The target was the actinomycete enzyme 2-amino-4-hydroxy-6-hydroxymethyldihydropteridine diphosphokinase, with the sequence: MTNVPNPNVVDADTLTGDLRPLRRTAFALGSNLGDRLEFLQAAVDTLTDSSEIVAVAVSPVYESEPVDAPSDSPKFLNAVLVVDTTLSPRSLMERAQSTESAYGRTRDVPNGPRTLDIDVLAVGDVTADDEDLRVPHPRLAERAFVLIPWADVDPEFRIPGLGRVLDLSSAVDATGVRRLEESLEFPA

The starting design was a 63-residue minibinder: MSEYERELKAIKRGHEIFLRNAERELEKNGIDNPEARAKYEAEVAHFDKVFAEQLAELEKRFQ

This is the structural model for those sequences.
């Protein structure tokens, strides 16, 4: 009887889950409001709290100047999280958004400082360019605060259409991006 | 862990972080300072309201 539970039938996150390819995926994390390091750590822990995600590396923490903001805007802390995952690019975007929402709604100020920003930078060799799903991230080649920490932990990764992280990080203007002594803990 | 459980855990952690930061700010500005206390009480009320809204939205999405 097909409707009777079979003790040998396991849920969808078991061995049958290996039908999906593992894709090397990178997240950019940023915070310029509140306890910035604590929010970055919360993002790392929350994003990796899943059997479908295997944490690979967490970058050093950098401080960066906000680019298109008033001169007295708070500086960002930035880091990159690298994982291997079977999640789809859309599922990864949704997890990033839900994580931002959990940590980001402290004030109702449009265009103001953010407790947590999370961008999906790249998902293996996937390319997607829809209004609500763009990977690789459309502006990553311009962003030292992404490329520099990414190169610290995954320099040989090849971004579809753009080349190696190492080569992009070597070409970008690093003005205003500074490595900090503080660090994030690798997720447990 | 289900996606519901992961999101619930994150919402609770965010609430704890916001409350702790409000306590630190009160201590920094002086617990006897009436303006600092008023700000603290307003922030806690706001964070509790946001927390309740986040929980309600989560429950609605996973019905």
């Amino acid at each position: 009887m097909t409707n009777v539970p079979n003790p040998n039938v396991v849920d969808a996150d078991t061995l049958t889950g290996d039908l999906r390819p593992l894709r090397r995926t990178a997240f950019a994390l940023g915070s310029n409001l509140g306890d910035r390091l604590e929010f970055l750590q919360a993002a790392v822990d929350t994003l990796t709290d899943s059997s479908e995600i295997v944490a690979v590396a967490v970058s050093p923490v950098y401080e960066s100047e906000p680019v298109d903001a008033p001169s007295d805007s708070p500086k960002f802390l930035n880091a990159v999280l690298v994982v291997d995952t079977t999640l789809s690019p859309r599922s990864l975007m949704e997890r990033a958004q839900s994580t931002e929402s959990a940590y980001g709604r402290t004030r109702d100020v449009p265009n103001g400082p953010r407790t947590l920003d999370i961008d999906v930078l790249a998902v293996g060799d996937v390319t997607a360019d829809d209004e609500d799903l763009r990977v690789p991230h459309p502006r990553l080649a311009e962003r030292a605060f992404v490329l520099i920490p990414w190169a610290d932990v995954d320099p040989e990764f090849r971004i579809p259409g753009l080349g190696r992280v190492l080569d992009l990080s070597s070409a970008v203007d690093a003005t205003g991006v500074r490595r900090l002594e503080e660090s994030l803990e690798f997720p447990a | 862990m289900s996606e519901y459980e992961r999101e619930l855990k994150a919402i609770k952690r965010g609430h704890e972080i916001f409350l702790r930061n409000a306590e630190r700010e009160l201590e920094k500005n002086g617990i006897d300072n009436p303006e600092a206390r008023a700000k603290y009480e307003a922030e806690v009320a706001h964070f509790d309201k946001v927390f309740a809204e986040q929980l309600a939205e989560l429950e609605k999405r996973f019905q």

The site comprised two helical stretches of the target, E38 to L47 and S91 to Y103, and the adjoining loop residues D35, D49 to E52 and G104 to R107. The binder initially engaged it mostly through helix 1. All structures and binding effects described here were computed, and only experiments could confirm them. Each step mutated the parent sequence, meaning the best design so far, and was compared with it.

In step 1, R to Y at position 6, in helix 1, was predicted to weaken binding. The arginine had hydrogen-bonded to the backbone of target D49, although it lay near the like-charged R95. Tyrosine removed that repulsion, touched target T46 and hydrogen-bonded to T99, but gave up D49 and S50. The exchange apparently did not pay, and it was discarded.

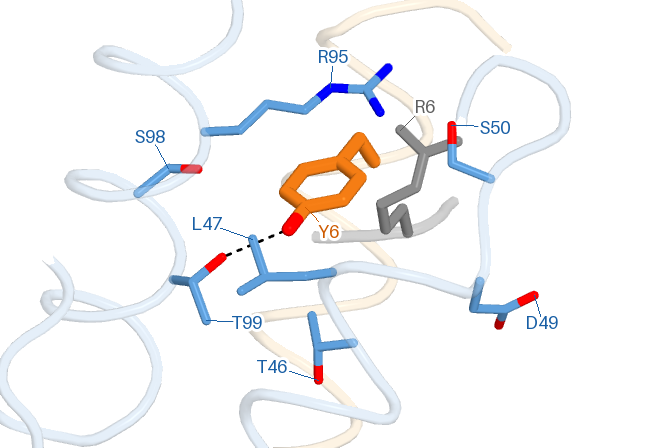
R to Y at position 6, with the old side chain in gray, the new in orange, and target residues including D49, R95 and T99 in blue. The close-ups each come from a single predicted structure, whose polar contacts are dashed; the text counts only contacts that most of the models share.

Step 2 combined E to A at position 3 with A to L at position 10, both in helix 1, and was predicted to be severely damaging. The binder could no longer be placed reliably. Losing the salt bridge from E3 to target R95 may have mattered, as may crowding where the small A10 had rested against target Y103.

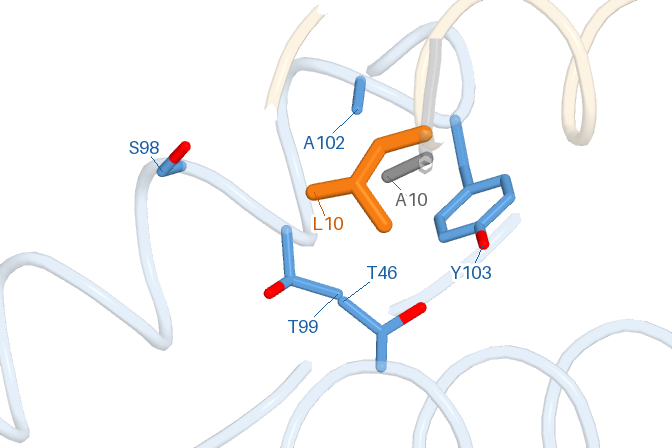
A to L at position 10, near target T99, A102 and Y103.

V to R at position 50, in helix 2, was predicted to strengthen binding in step 3. The valine had made no lasting contact, whereas the longer arginine hydrogen-bonded to the backbone of target S101 and G104 and lay against T106. Binder F18, E43 and H46 also engaged target R105, suggesting that the loop was now better held. This design became the parent sequence.

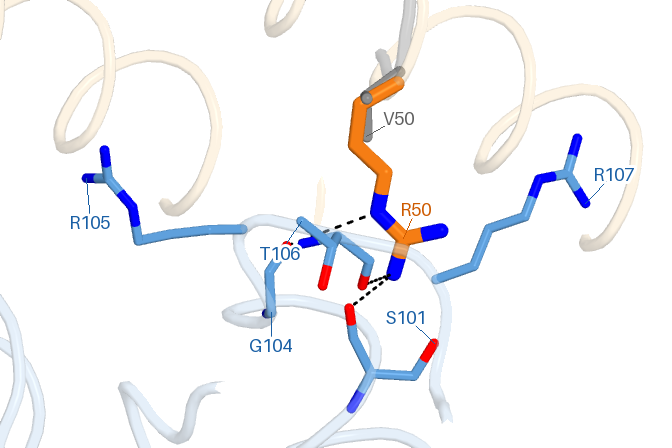
V to R at position 50, beside target S101, G104 and T106.

Step 4, E to Q at position 3, was predicted to be tolerated, with little change. The neutral amide lost the salt bridge to target R95 and found no replacement, so that charge pair seemed dispensable. The parent sequence was retained.

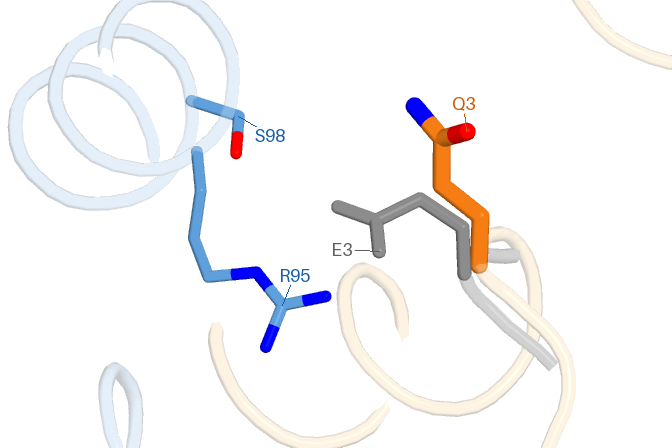
E to Q at position 3, near target R95 and S98.

A weaker interaction was predicted for step 5, E to Y at position 53 in helix 2. The glutamate had only grazed target R107, and tyrosine found no partner. The cost may have been indirect, since binder E43 and H46 both released target R105.

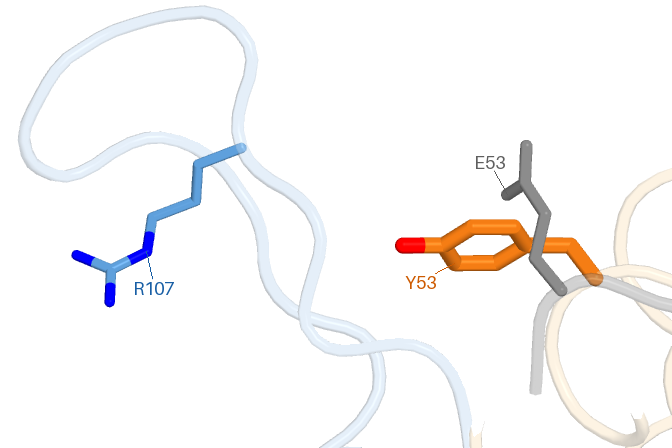
E to Y at position 53, near target R107.

In step 6, R to M at position 20, in helix 1, was predicted to be damaging. The uncharged methionine could not reproduce the salt bridge to target E38. Binder R24 paired with E38 instead, but apparently did not compensate, and links to target R105 and R107 were also lost.

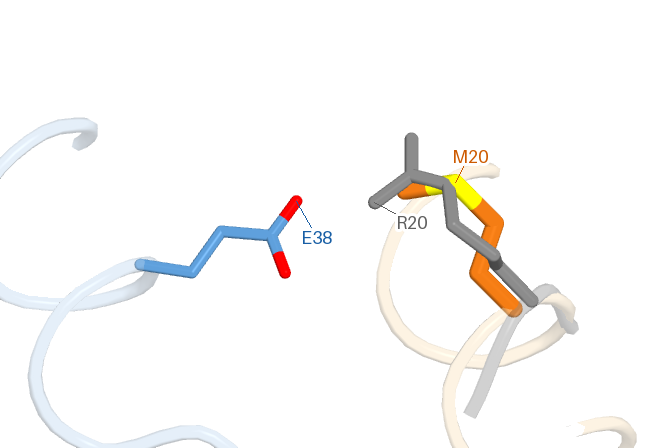
R to M at position 20, opposite target E38.

Step 7 introduced A to S at position 10, R to K at 13, R to V at 24 and E to K at 53, and was predicted to weaken binding greatly. S10 and K13 still touched target Y103, but the lysine lost the arginine's contact with A42 and its salt bridge to D45. V24, in helix 1, could not pair with target D35, and K53 was unengaged. No single mutation could be blamed.

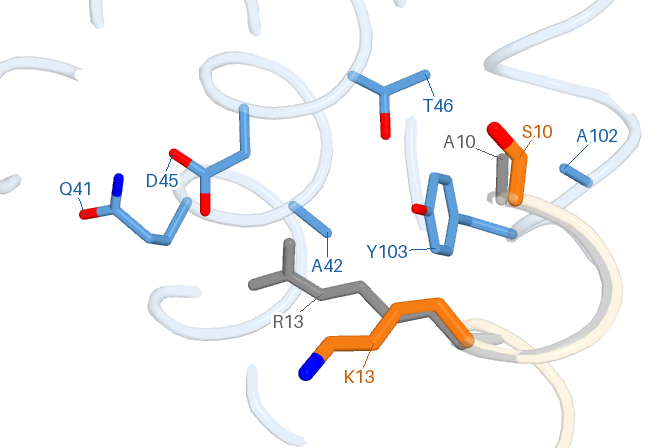
R to K at position 13 and A to S at position 10, near target A42, D45 and Y103.

R to Y at position 50, in step 8, was predicted to be roughly neutral. Tyrosine kept the hydrogen bond to the backbone of target S101 and lay against G104, although binder F18 and E43 lost R105. Reach and a hydrogen-bond donor may therefore have mattered more than charge. Arginine stayed in the parent sequence.

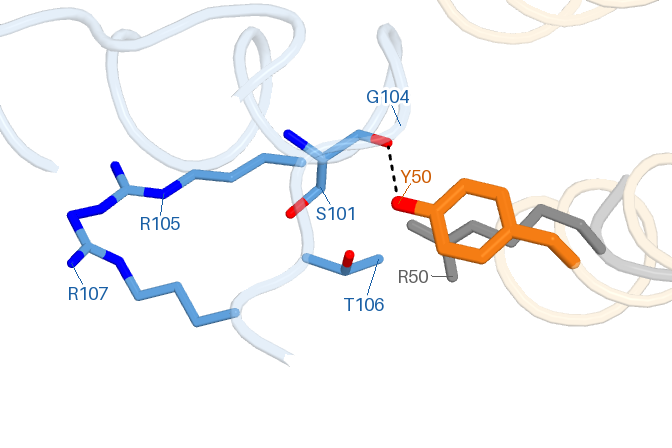
R to Y at position 50, beside target S101 and G104.

Step 9, R to M at position 13, was predicted to weaken binding. Methionine preserved the contact with target Y103 but not those with A42 and D45, including the salt bridge. A long nonpolar chain thus seemed a poor substitute beside this acidic patch.

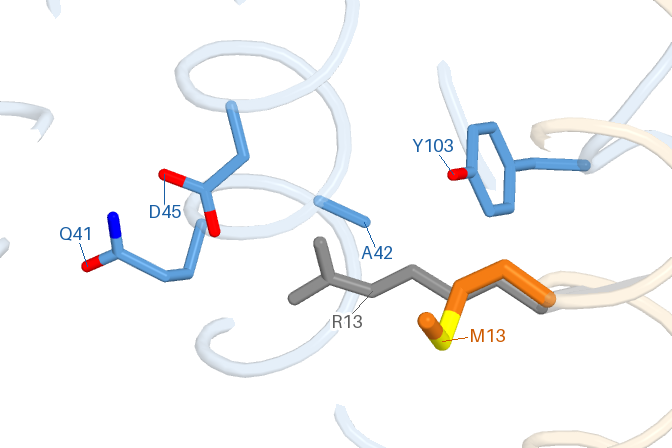
R to M at position 13, facing target A42, D45 and Y103.

Step 10 made I to L at position 11 and F to M at 18 in helix 1, with E to A at 43 and E to R at 53 in helix 2; the set was predicted to be damaging. L11 still met target A102, and R53 gained a salt bridge to D108. However, M18 lost target F39 and R105, and A43 could not pair with R105. Loosening around that arginine plausibly outweighed the gain.

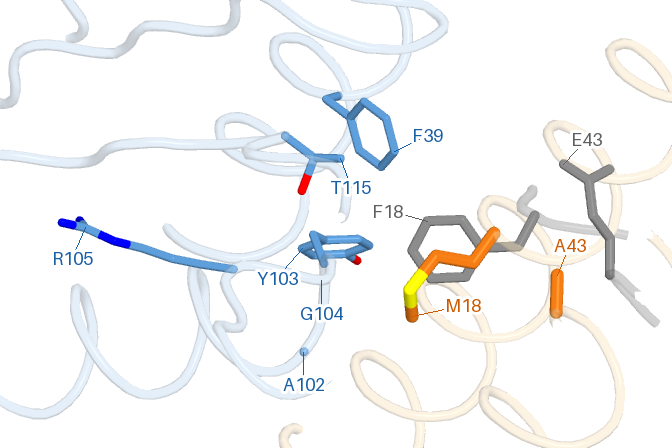
F to M at position 18 and E to A at position 43, around target F39, Y103 and R105.

For step 11, I to K at position 17 in helix 1, the prediction was a drastic weakening of binding. The isoleucine had nestled against target E38, F39 and Y103, and with lysine no dependable binding mode emerged. Burying a charge against two aromatic rings was probably too costly, even with E38 nearby.

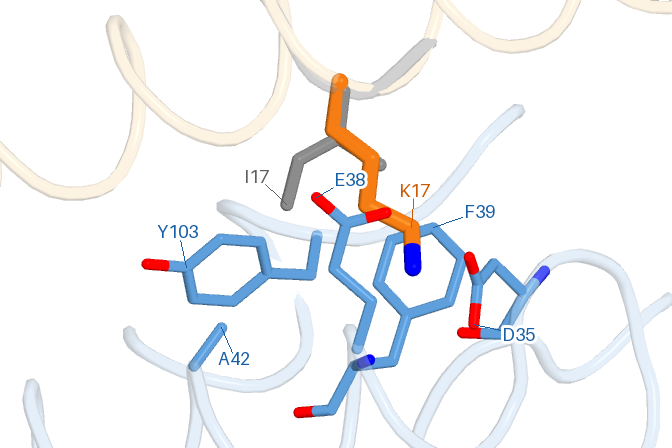
I to K at position 17, overlaid on the earlier design's pose, near target E38, F39 and Y103.

Step 12 combined E to Q at position 3, R to Y at 6, N to Q at 21 and Q to L at 54, and was predicted to be advantageous. Q3 now touched target E94 and hydrogen-bonded to S98, while Y6 lay among T46, L47 and R95 and hydrogen-bonded to T99. In helix 1, Q21 reached further than the asparagine, bonding to target E38 and contacting F39. In helix 2, L54 surrendered hydrogen bonds to the backbone of target S101 and A102. Binder M1 gained backbone bonds to target E52 and R95, and binder R13 exchanged D45 for D49 as its salt-bridge partner. Neither Q3 nor Y6 had helped alone, so their value may have depended on context, or the gain arose elsewhere. All four mutations were carried forward.

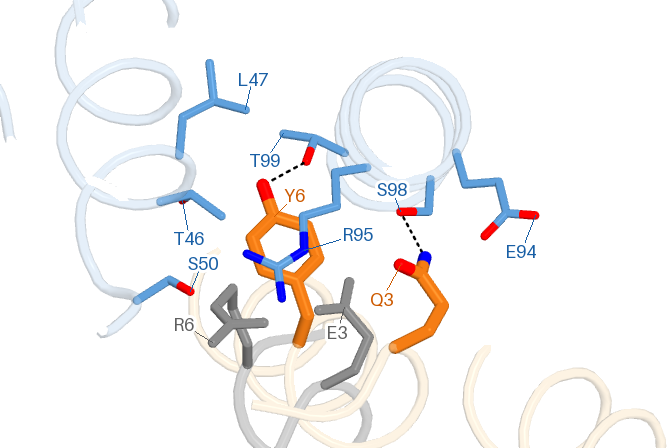
R to Y at position 6 and E to Q at position 3, near target T46, E94, S98 and T99.

In step 13, I to P at position 11 with R to I at 24 was predicted to be damaging. Isoleucine forfeited salt bridges to target D35 and E38. Proline touched target A102 but may have distorted helix 1, and binder M1 lost its backbone bonds to the target.

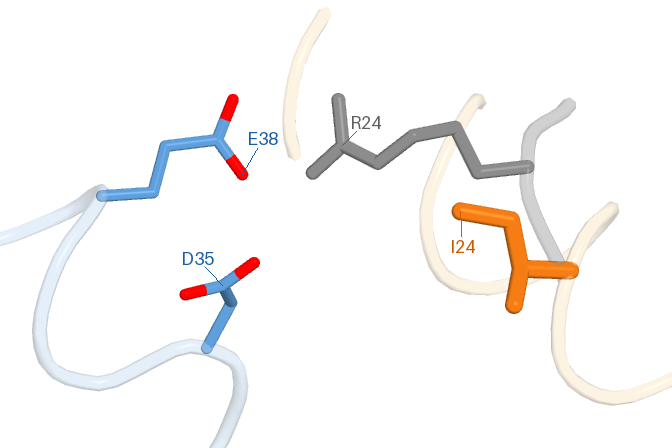
R to I at position 24, near target D35 and E38.

Weaker binding was predicted for step 14, which made E to S at position 7 in helix 1, R to L at 13, F to M at 18 and E to H at 43. The shorter S7 only brushed target S98, and L13 lost the polar links to D45 and D49. M18 kept the aromatic contacts but not G104 or R105, and H43 did not pair with R105. These losses could not be weighed separately.

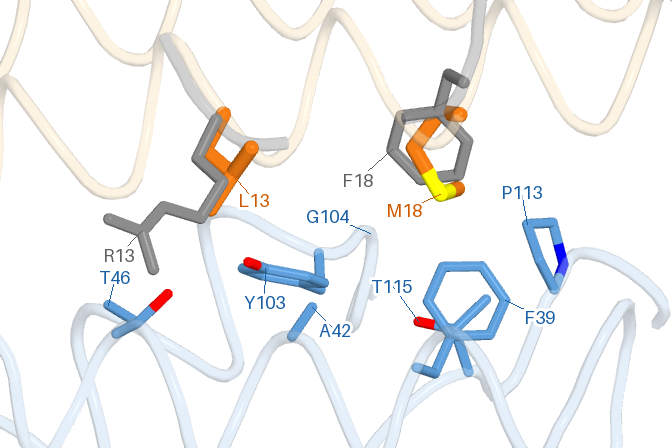
F to M at position 18 and R to L at position 13, near target F39, T46 and Y103.

Step 15, Q to A at position 3 with R to V at 50, was predicted to weaken binding. Alanine gave up target E94 and S98, and valine lost S101, G104 and T106. Binder F18 and E43 also released target R105, largely reversing step 3.

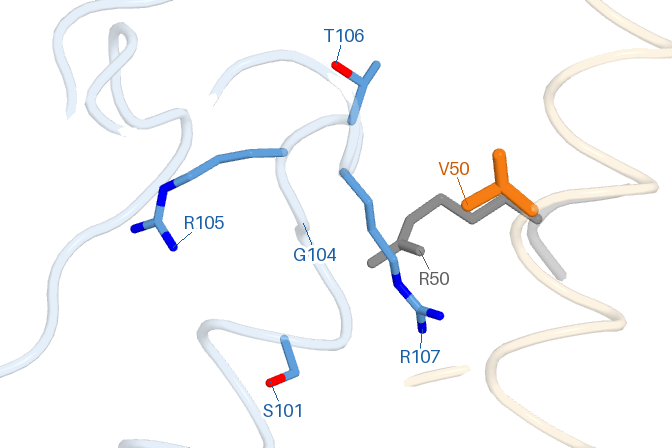
R to V at position 50, beside target S101, G104 and T106.

Q to M at position 3 with E to R at 43 was predicted to be damaging in step 16. Methionine touched target E94 and R95 but lost the hydrogen bond to S98. R43 broke the salt bridge to target R105, which it may also have repelled.

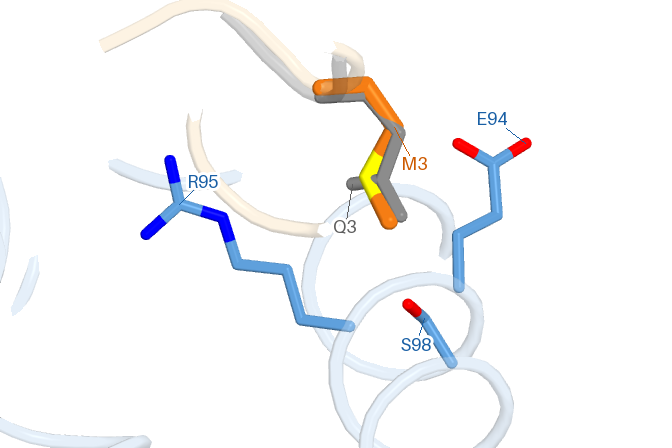
Q to M at position 3, near target E94, R95 and S98.

Step 17 paired I to L at position 17 with F to H at 18 and was predicted to strengthen binding. Leucine stayed against target E38 and Y103, trading A42 for F39. Histidine gave up target G104 and R105, but kept a ring against F39 and hydrogen-bonded to the backbone of Y103. Either mutation could have supplied the gain, and both were kept.

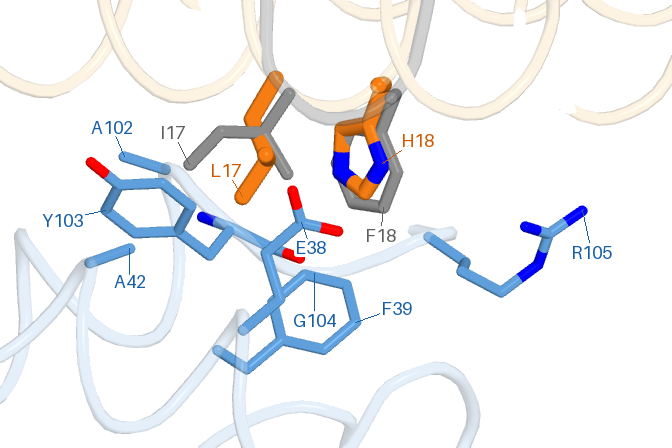
F to H at position 18 and I to L at position 17, against target F39 and Y103.

The best design combined the mutations of steps 3, 12 and 17, and was predicted to bind far better than the start, with a confidently modelled interface: MSQYEYELKAIKRGHELHLRQAERELEKNGIDNPEARAKYEAEVAHFDKRFAELLAELEKRFQ

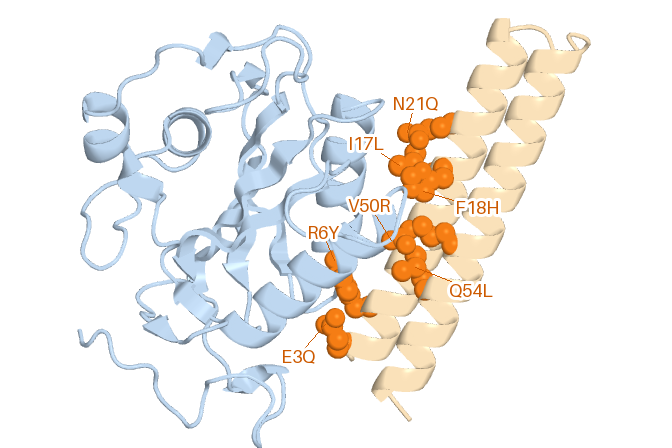
The final complex, with the target in pale blue, the binder in pale orange and side chains differing from the start as orange spheres.

Overall, the predictions favored an aliphatic residue at binder position 17 and a ring at 18, covering target F39 and Y103. Along the acidic edge formed by target D35, E38, D45 and D49, they favored arginines at binder positions 13, 20 and 24, although 24 was never varied alone. The target loop from G104 to R107 suited a long hydrogen-bond donor at binder position 50, with glutamate at 43 facing R105. Binder Q3, Y6 and Q21 were favored as part of a set. The predictions argued against a charge at position 17, nonpolar replacements for those arginines, a short side chain at 50 and tyrosine at 53, and less certainly against bulk at 10 or proline in helix 1.